Side-chain swaps in a minibinder against a STAS/SEC14 domain protein

The site on this STAS/SEC14 domain-containing protein from Burkholderiales poses a mixed chemical problem. A helix displays greasy side chains between basic residues, while nearby loops expose polar groups that give up water when covered. The binder is a helical protein of 66 residues, and each round swaps residues in the best design so far. Structures and binding changes alike are computed, not measured in the lab.

Target sequence: MERHIINPNCVALRDGSASFTFIRLKPGLLRVDVRGVDAGQFGTATLDELRMEVMRYQPLELYIHTDDSVSVTVPVAEEWTRFFAQHRTSLKRVWVYAGSKLMNLTVAIAQHRSQTGNLIQIFSDSELFEDALQRALA

Starting binder: MEREERRRVIREIFVSALPLAREIARETGNEEFAIAARFLERFLALLEENPSLYDNPDRVLERLLQ

Structure prediction before any mutation:
Amino acid sequence: MERHIINPNCVALRDGSASFTFIRLKPGLLRVDVRGVDAGQFGTATLDELRMEVMRYQPLELYIHTDDSVSVTVPVAEEWTRFFAQHRTSLKRVWVYAGSKLMNLTVAIAQHRSQTGNLIQIFSDSELFEDALQRALA
Amino acid sequence: MEREERRRVIREIFVSALPLAREIARETGNEEFAIAARFLERFLALLEENPSLYDNPDRVLERLLQ
Repeated sequence: MERHIINPNCVALRDGSASFTFIRLKPGLLRVDVRGVDAGQFGTATLDELRMEVMRYQPLELYIHTDDSVSVTVPVAEEWTRFFAQHRTSLKRVWVYAGSKLMNLTVAIAQHRSQTGNLIQIFSDSELFEDALQRALA
Repeated sequence: MEREERRRVIREIFVSALPLAREIARETGNEEFAIAARFLERFLALLEENPSLYDNPDRVLERLLQ
């Protein structure tokens, strides 16, 4: 697993063809671009990046983009939803684009099992997700 | 990730999701999870016949949703 600082507002974590790119669009607004398959090989590194961002710029608006290449195991998704539940007072919103039905199902299972309720909003329409992000930037 | 390893991970995601979807459906009566469990059952049966379906799982899930 490799960590790359692309610029002061952009960090990428890579392991083979899988990657997480953390993009600070402005203080308190973070975009995360995900590619490939996460079976747990990133350990704590992905959520450690997110934890540092939450501590620095809470309340945080979080926009996670998972294209149709992305699949994650249920335990990985549950670690993320548990993190969101633990930091609920520090997260203004968590919006996720799910580019595949499998990803959508995996997140739904993780939400239920972590008892996060309606903390996470899932978009299946890419344009609606990007429009919502653009409105948040304005 | 290698094609065969990717297929194995995707298969494990489906295999682990099926009993969880069933459990949630029983515990809550939520039809969405009951529907998901039935689709996962059909999909896994198809995959026993044709493992290449793991290459495009969403296409197979879309067909089963009809």

Round 1 swaps alanine 34 to proline, aspartate 58 to asparagine and leucine 61 to phenylalanine. Relative to the starting design, the predicted interaction is weaker. Binder Asp58, in helix 4, originally hydrogen-bonds to the backbone of target Lys101 and Leu102, which binder Leu61 only grazes. The variant cannot be placed reliably on the target. Position 34 has no regular contact, but proline could disrupt helix 2.

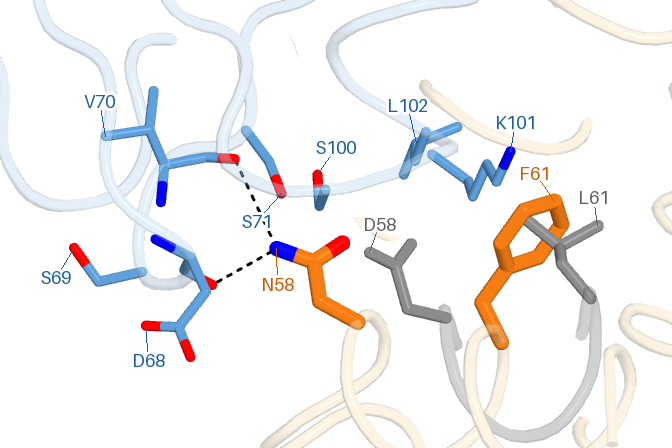
Aspartate 58 to asparagine and leucine 61 to phenylalanine near target Asp68, Lys101 and Leu102, with old side chains gray, new ones orange and target residues blue. Here and below, any dashes link polar atoms that lie close in one sampled model; a bond that most other predictions lack is treated as absent in the text.

Round 2 swaps arginine 6 to lysine, leucine 20 to phenylalanine and leucine 61 to tyrosine. Of the two designs, the better predicted binder is the starting one. Binder Leu20, in helix 1, fits against target Val74, Ile109 and Arg113, whereas the other two positions have only marginal contacts. A rigid ring may fit poorly there, but the variant's placement is too uncertain to tell.

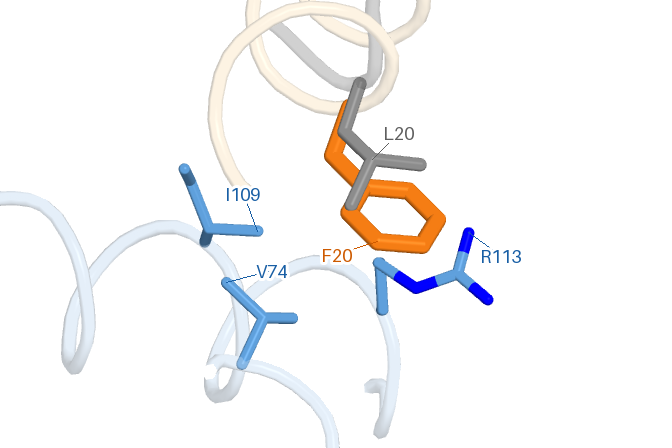
Leucine 20 to phenylalanine near target Val74, Ile109 and Arg113.

Round 3 swaps alanine 36 to phenylalanine and aspartate 58 to tyrosine. The pair is notable for greatly impairing predicted binding. Binder Ala36, in helix 2, lies against target Leu105, and Asp58 meets the target backbone. No dependable complex emerges, perhaps because large rings crowd these close approaches.

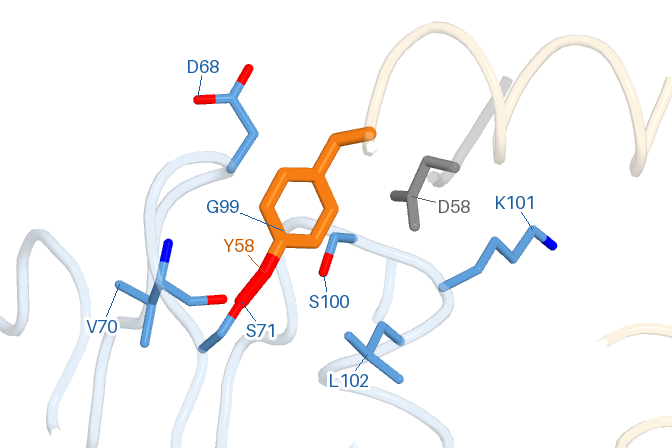
Aspartate 58 to tyrosine near target Ser100, Lys101 and Leu102.

Round 4 swaps leucine 20 to alanine and isoleucine 24 to valine. This presumably makes the binder inferior to the starting design in predicted binding. Both original side chains cover target Ile109, with binder Ile24 also reaching target His112. The variant has no well-defined position, and shortening both residues, especially the leucine, may remove too much greasy surface.

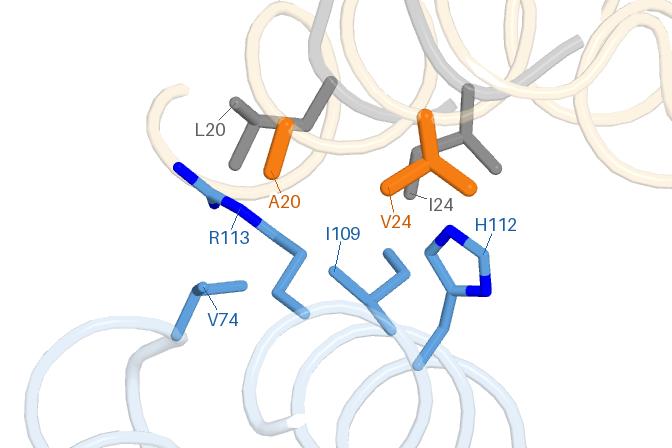
Leucine 20 to alanine and isoleucine 24 to valine near target Val74, Ile109 and His112.

Round 5 swaps methionine 1 to threonine, isoleucine 10 to leucine and glutamate 23 to lysine. The predicted direction of binding is downward. Before the swaps, binder Met1 touches target Val37, binder Ile10 touches target Leu102, and binder Glu23 forms a salt bridge with target Arg113. Lysine could repel that arginine, although the resulting complex is too uncertain to confirm this.

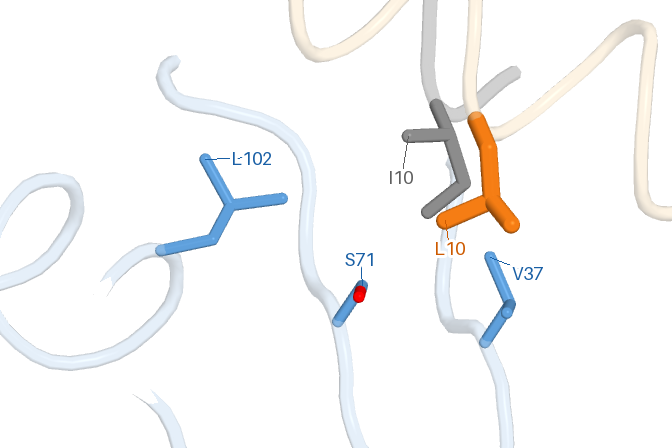
Isoleucine 10 to leucine near target Val37, Ser71 and Leu102.

Round 6 swaps isoleucine 24 to leucine and aspartate 58 to asparagine. Relative to the starting design, the predicted interaction is much weaker, and the variant is not reliably docked. Leucine branches differently and may fit less well against target Ile109 and His112. Asparagine also removes the charge facing the backbone of target Lys101 and Leu102, so the cause is unresolved.

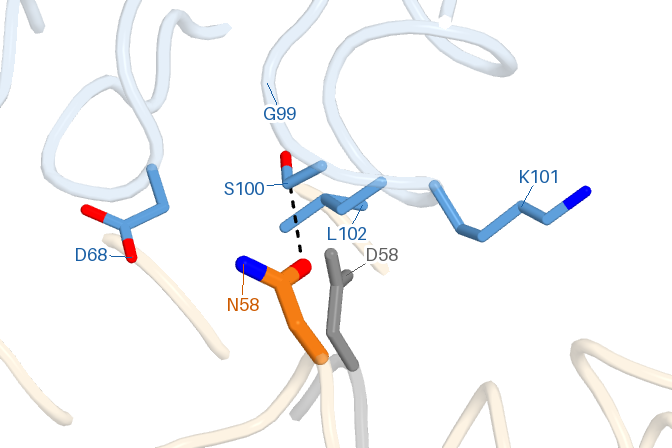
Aspartate 58 to asparagine near target Asp68, Lys101 and Leu102.

Round 7 swaps alanine 17 to histidine and aspartate 58 to asparagine. Between the starting design and this variant, the better predicted binder is the variant, and both swaps are carried forward. Binder Ala17, in helix 1, only brushes target Ile109. His17 reaches target Val74, Leu102, Leu105 and Thr106 and hydrogen-bonds to the threonine, plausibly filling a greasy hollow while satisfying its polar group.

Binder Asn58 trades the old hydrogen bonds for one to the backbone of target Asp68, while binder Met1 and Val9 leave target Val37. Since the same asparagine appears in two losing variants, histidine is the likelier source of the gain, though it is never tested alone.

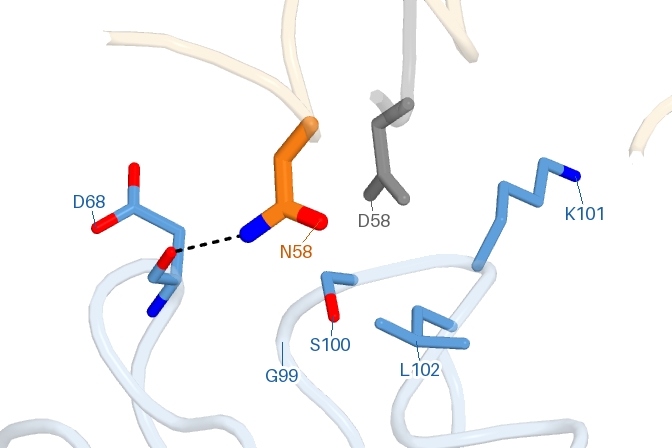
Aspartate 58 to asparagine near target Asp68, Ser100 and Lys101.

Round 8 swaps isoleucine 13 to valine and alanine 36 to valine. The combination merits attention because predicted binding falls sharply. Binder Ile13, in helix 1, rests on the target loop at Ser71, Val72 and Thr73. With no trustworthy placement for the variant, lost reach there and added bulk against target Leu105 are both possible causes.

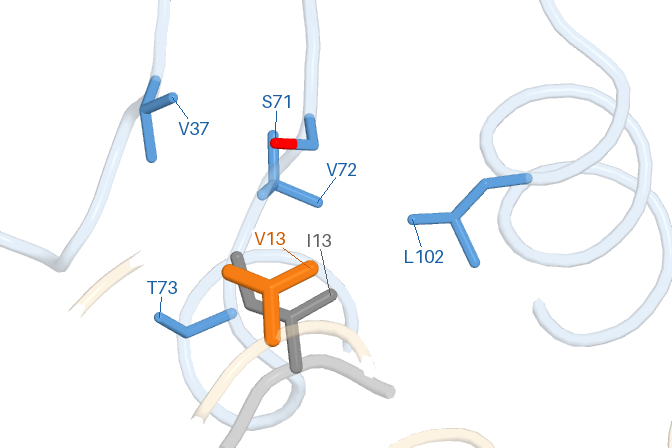
Isoleucine 13 to valine near target Ser71, Val72 and Thr73.

Round 9 swaps valine 9 to leucine and alanine 36 to valine. In predicted binding, the variant is far inferior to the best design so far, and its position is again unclear. Binder Val9 previously touches target Ala39. Valine 36 recurs from the previous round, which suggests, without isolating it, that there is little room beside target Leu105.

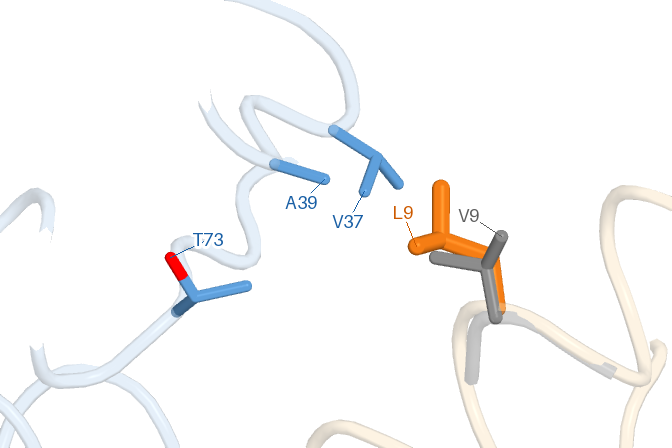
Valine 9 to leucine near target Val37, Ala39 and Thr73.

Round 10 swaps leucine 20 to methionine, glutamate 27 to leucine and phenylalanine 33 to valine. Predicted binding moves steeply downward, with no credible complex. Binder Glu27 only skims target His112, but binder Phe33, in helix 2, spans target Leu105, Ala108 and Ile109. Valine probably cannot cover that patch, and flexible methionine may replace leucine poorly against target Val74 and Ile109.

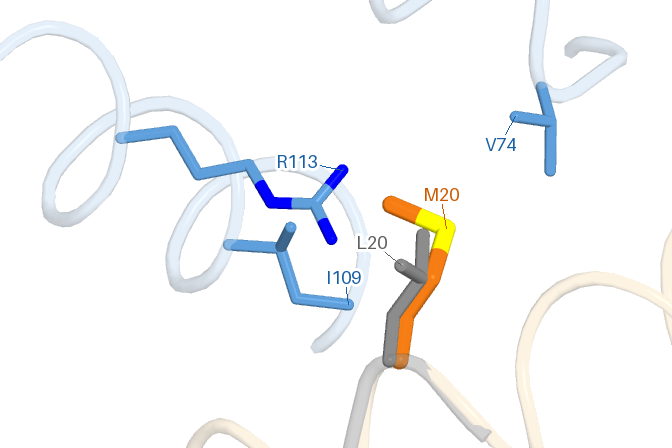
Leucine 20 to methionine near target Val74, Ile109 and Arg113.

Round 11 swaps serine 16 to glycine and glutamate 62 to aspartate. Relative to the best design so far, the predicted interaction is stronger, and both swaps are kept. Binder position 16 loses most of its contact with target Val74, and position 62, in helix 4, grazes target Lys101 both before and after. These contacts do not explain the gain.

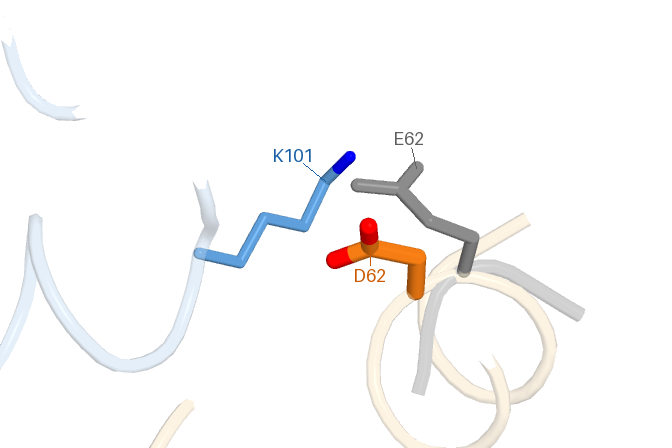
Glutamate 62 to aspartate near target Lys101.

Round 12 swaps glutamate 12 to lysine and threonine 28 to leucine. Of the two designs, the better predicted binder by a wide margin is the best design so far. In helix 1, binder Lys12 loses the contact glutamate makes with target Thr73, while binder Leu28 presses more closely on target His112. The added contact evidently does not compensate, though the size of the drop is unexplained.

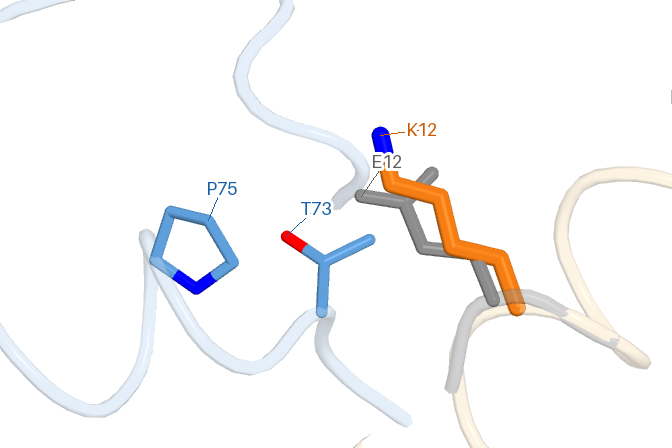
Glutamate 12 to lysine near target Thr73 and Pro75.

Round 13 swaps phenylalanine 33 to alanine and alanine 36 to lysine. The pair is of interest because it severely impairs predicted binding. Binder Ala33 no longer reaches target Leu105, Ala108 or Ile109, and binder Lys36 leaves target Leu105 for a glancing contact with target Asn104. Helix 2 thus appears to lose its hydrophobic hold.

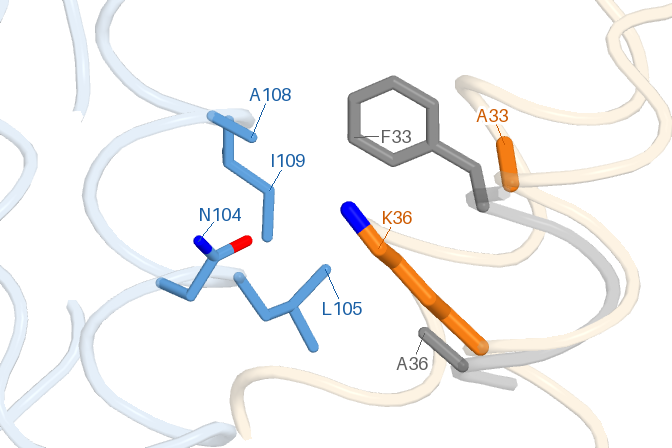
Phenylalanine 33 to alanine and alanine 36 to lysine near target Asn104, Leu105, Ala108 and Ile109.

Round 14 swaps isoleucine 13 to glycine and leucine 65 to methionine. Predicted binding is far inferior to that of the best design so far. Binder Met65 preserves the contact of helix 4 with target Lys101, but binder Gly13 gives up the fit against target Ser71 to Thr73, only brushing Thr73 and Val74. The missing side chain is the likelier cause, and glycine may also loosen the helix.

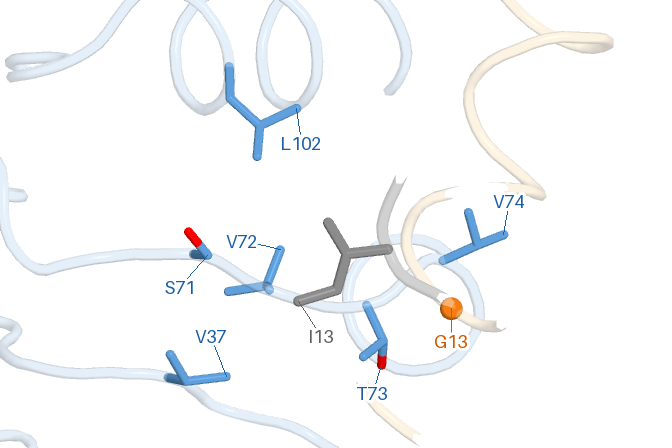
Isoleucine 13 to glycine near target Ser71, Val72, Thr73 and Val74.

Round 15 swaps isoleucine 24 to aspartate, phenylalanine 33 to tryptophan and leucine 65 to phenylalanine. The predicted direction is sharply downward, and no reliable arrangement is found. Aspartate would put a charge against greasy target Ile109, while the larger rings may crowd target Leu105 and Lys101. Any of these could be responsible.

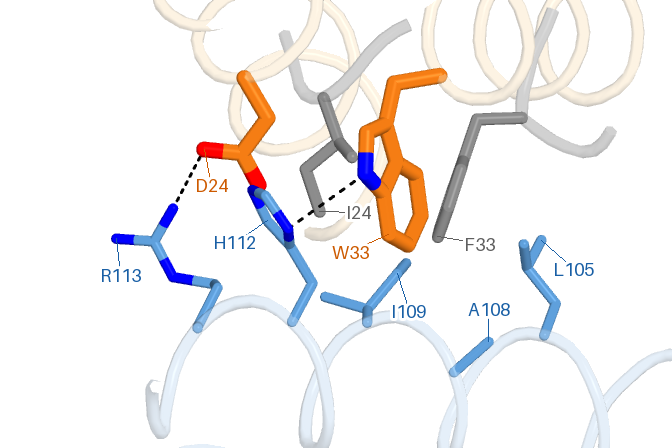
Phenylalanine 33 to tryptophan and isoleucine 24 to aspartate near target Leu105, Ile109 and His112.

Round 16 swaps isoleucine 13 to leucine and asparagine 58 to tryptophan. Relative to the best design so far, the predicted interaction is much weaker. Binder Leu13 touches the same target loop residues as isoleucine. Binder Trp58, however, loses the hydrogen bond to target Asp68 and the contact with target Ser100, leaning on target Ser71 instead. Together with the earlier tyrosine, this suggests that position 58 needs a compact polar group.

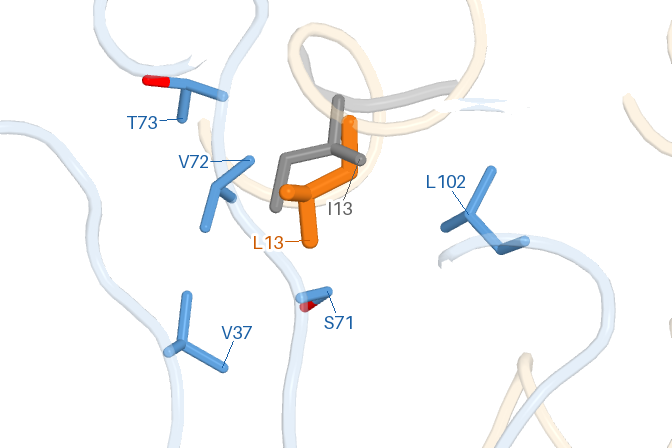
Isoleucine 13 to leucine near target Ser71, Val72 and Thr73.

Round 17 swaps arginine 6 to tyrosine and leucine 61 to phenylalanine. Of the two designs, the variant is by far the better predicted binder, and both swaps are retained. Binder Tyr6, in helix 1, gains only a light touch on target Val37. Binder Phe61 covers target Lys101 as well as Leu102, and binder His17 shifts from target Val74 toward Leu105. A ring lying along the lysine's hydrocarbon stem could explain the gain. Phenylalanine 61 also appears in the unsuccessful round 1, so any benefit seems to depend on the accompanying residues.

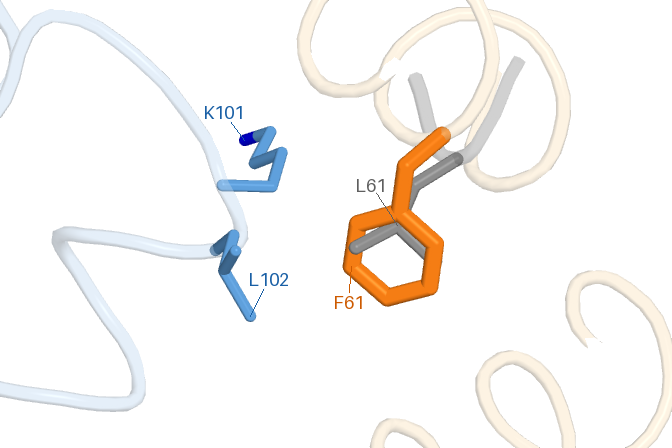
Leucine 61 to phenylalanine near target Lys101 and Leu102.

Round 18 swaps phenylalanine 14 to tyrosine, proline 19 to arginine and isoleucine 24 to valine. The set is worth noting because it improves predicted binding, and all three are carried forward. Binder Tyr14 stays on target Leu102, binder Val24 stays on target Ile109 and His112, and position 19 remains out of contact. Nearby, binder Glu23 and Glu27 gain salt bridges to target Arg113, and binder Thr28 settles against target His112. Removing proline may let helix 1 sit better, though no swap is isolated. Unlike in round 4, valine 24 here has Leu20 beside it.

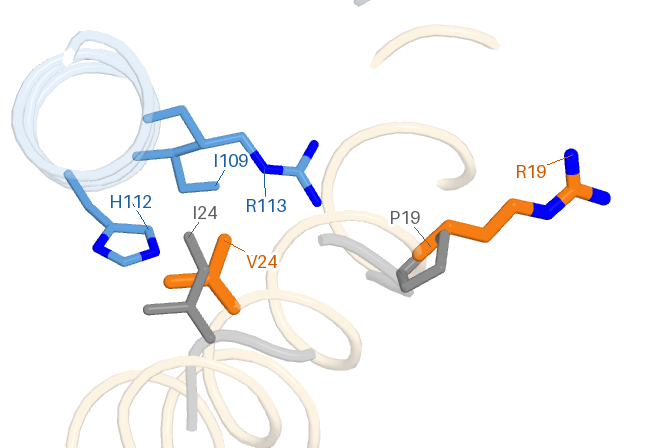
Isoleucine 24 to valine and proline 19 to arginine near target Ile109, His112 and Arg113.

Round 19 swaps glutamate 23 to glutamine and glutamate 32 to alanine. Predicted binding is on par with the best design so far, which is retained. The salt bridges from binder positions 23 and 27 to target Arg113 both disappear, as does the faint contact of binder position 32 with target Ala108. These charge pairs apparently add little, perhaps because water competes for them.

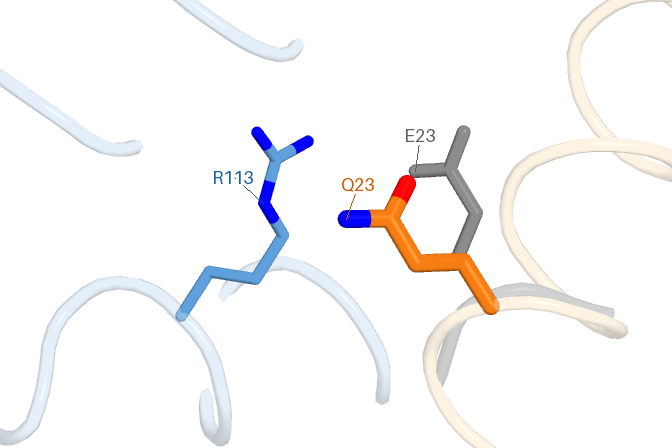
Glutamate 23 to glutamine near target Arg113.

The best design overall comes from round 18 and carries the swaps of rounds 7, 11, 17 and 18. Its interface is modelled with confidence, and its predicted binding is far better than that of the start.

Final binder: MEREEYRRVIREIYVGHLRLAREVARETGNEEFAIAARFLERFLALLEENPSLYDNPNRVFDRLLQ

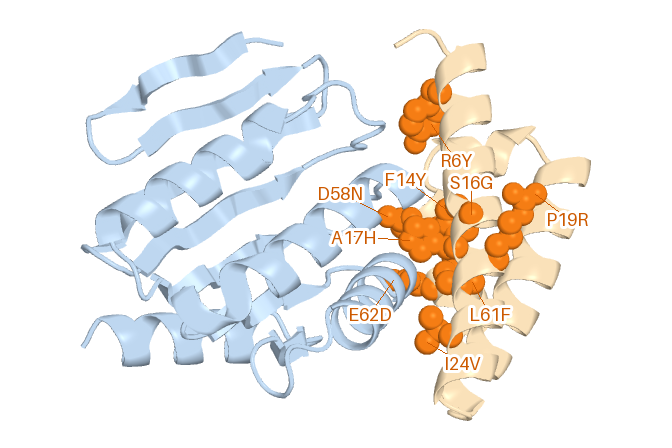
The whole final complex, with the target pale blue, the binder pale orange and side chains that differ from the start as orange spheres.

The predictions favor close, mostly hydrophobic coverage of target Leu102, Leu105 and Ile109, although no swap is tested singly. On the binder, this means an aromatic residue at 14, leucine at 20, a compact greasy residue such as valine at 24, phenylalanine at 33 and a small alanine at 36. Histidine at 17 adds a hydrogen bond to target Thr106, and isoleucine at 13 covers the target loop from Ser71 to Thr73. In helix 4, they favor asparagine at 58 for the backbone of target Asp68 and Val70, with phenylalanine at 61, aspartate at 62 and leucine at 65 around target Lys101.

The predictions argue against large rings at binder position 58, bulk at 36, shorter side chains at 13, replacement of Leu20 or Phe33, and charges on the greasy face. Salt bridges to target Arg113 appear optional, though a positive charge facing it is probably best avoided.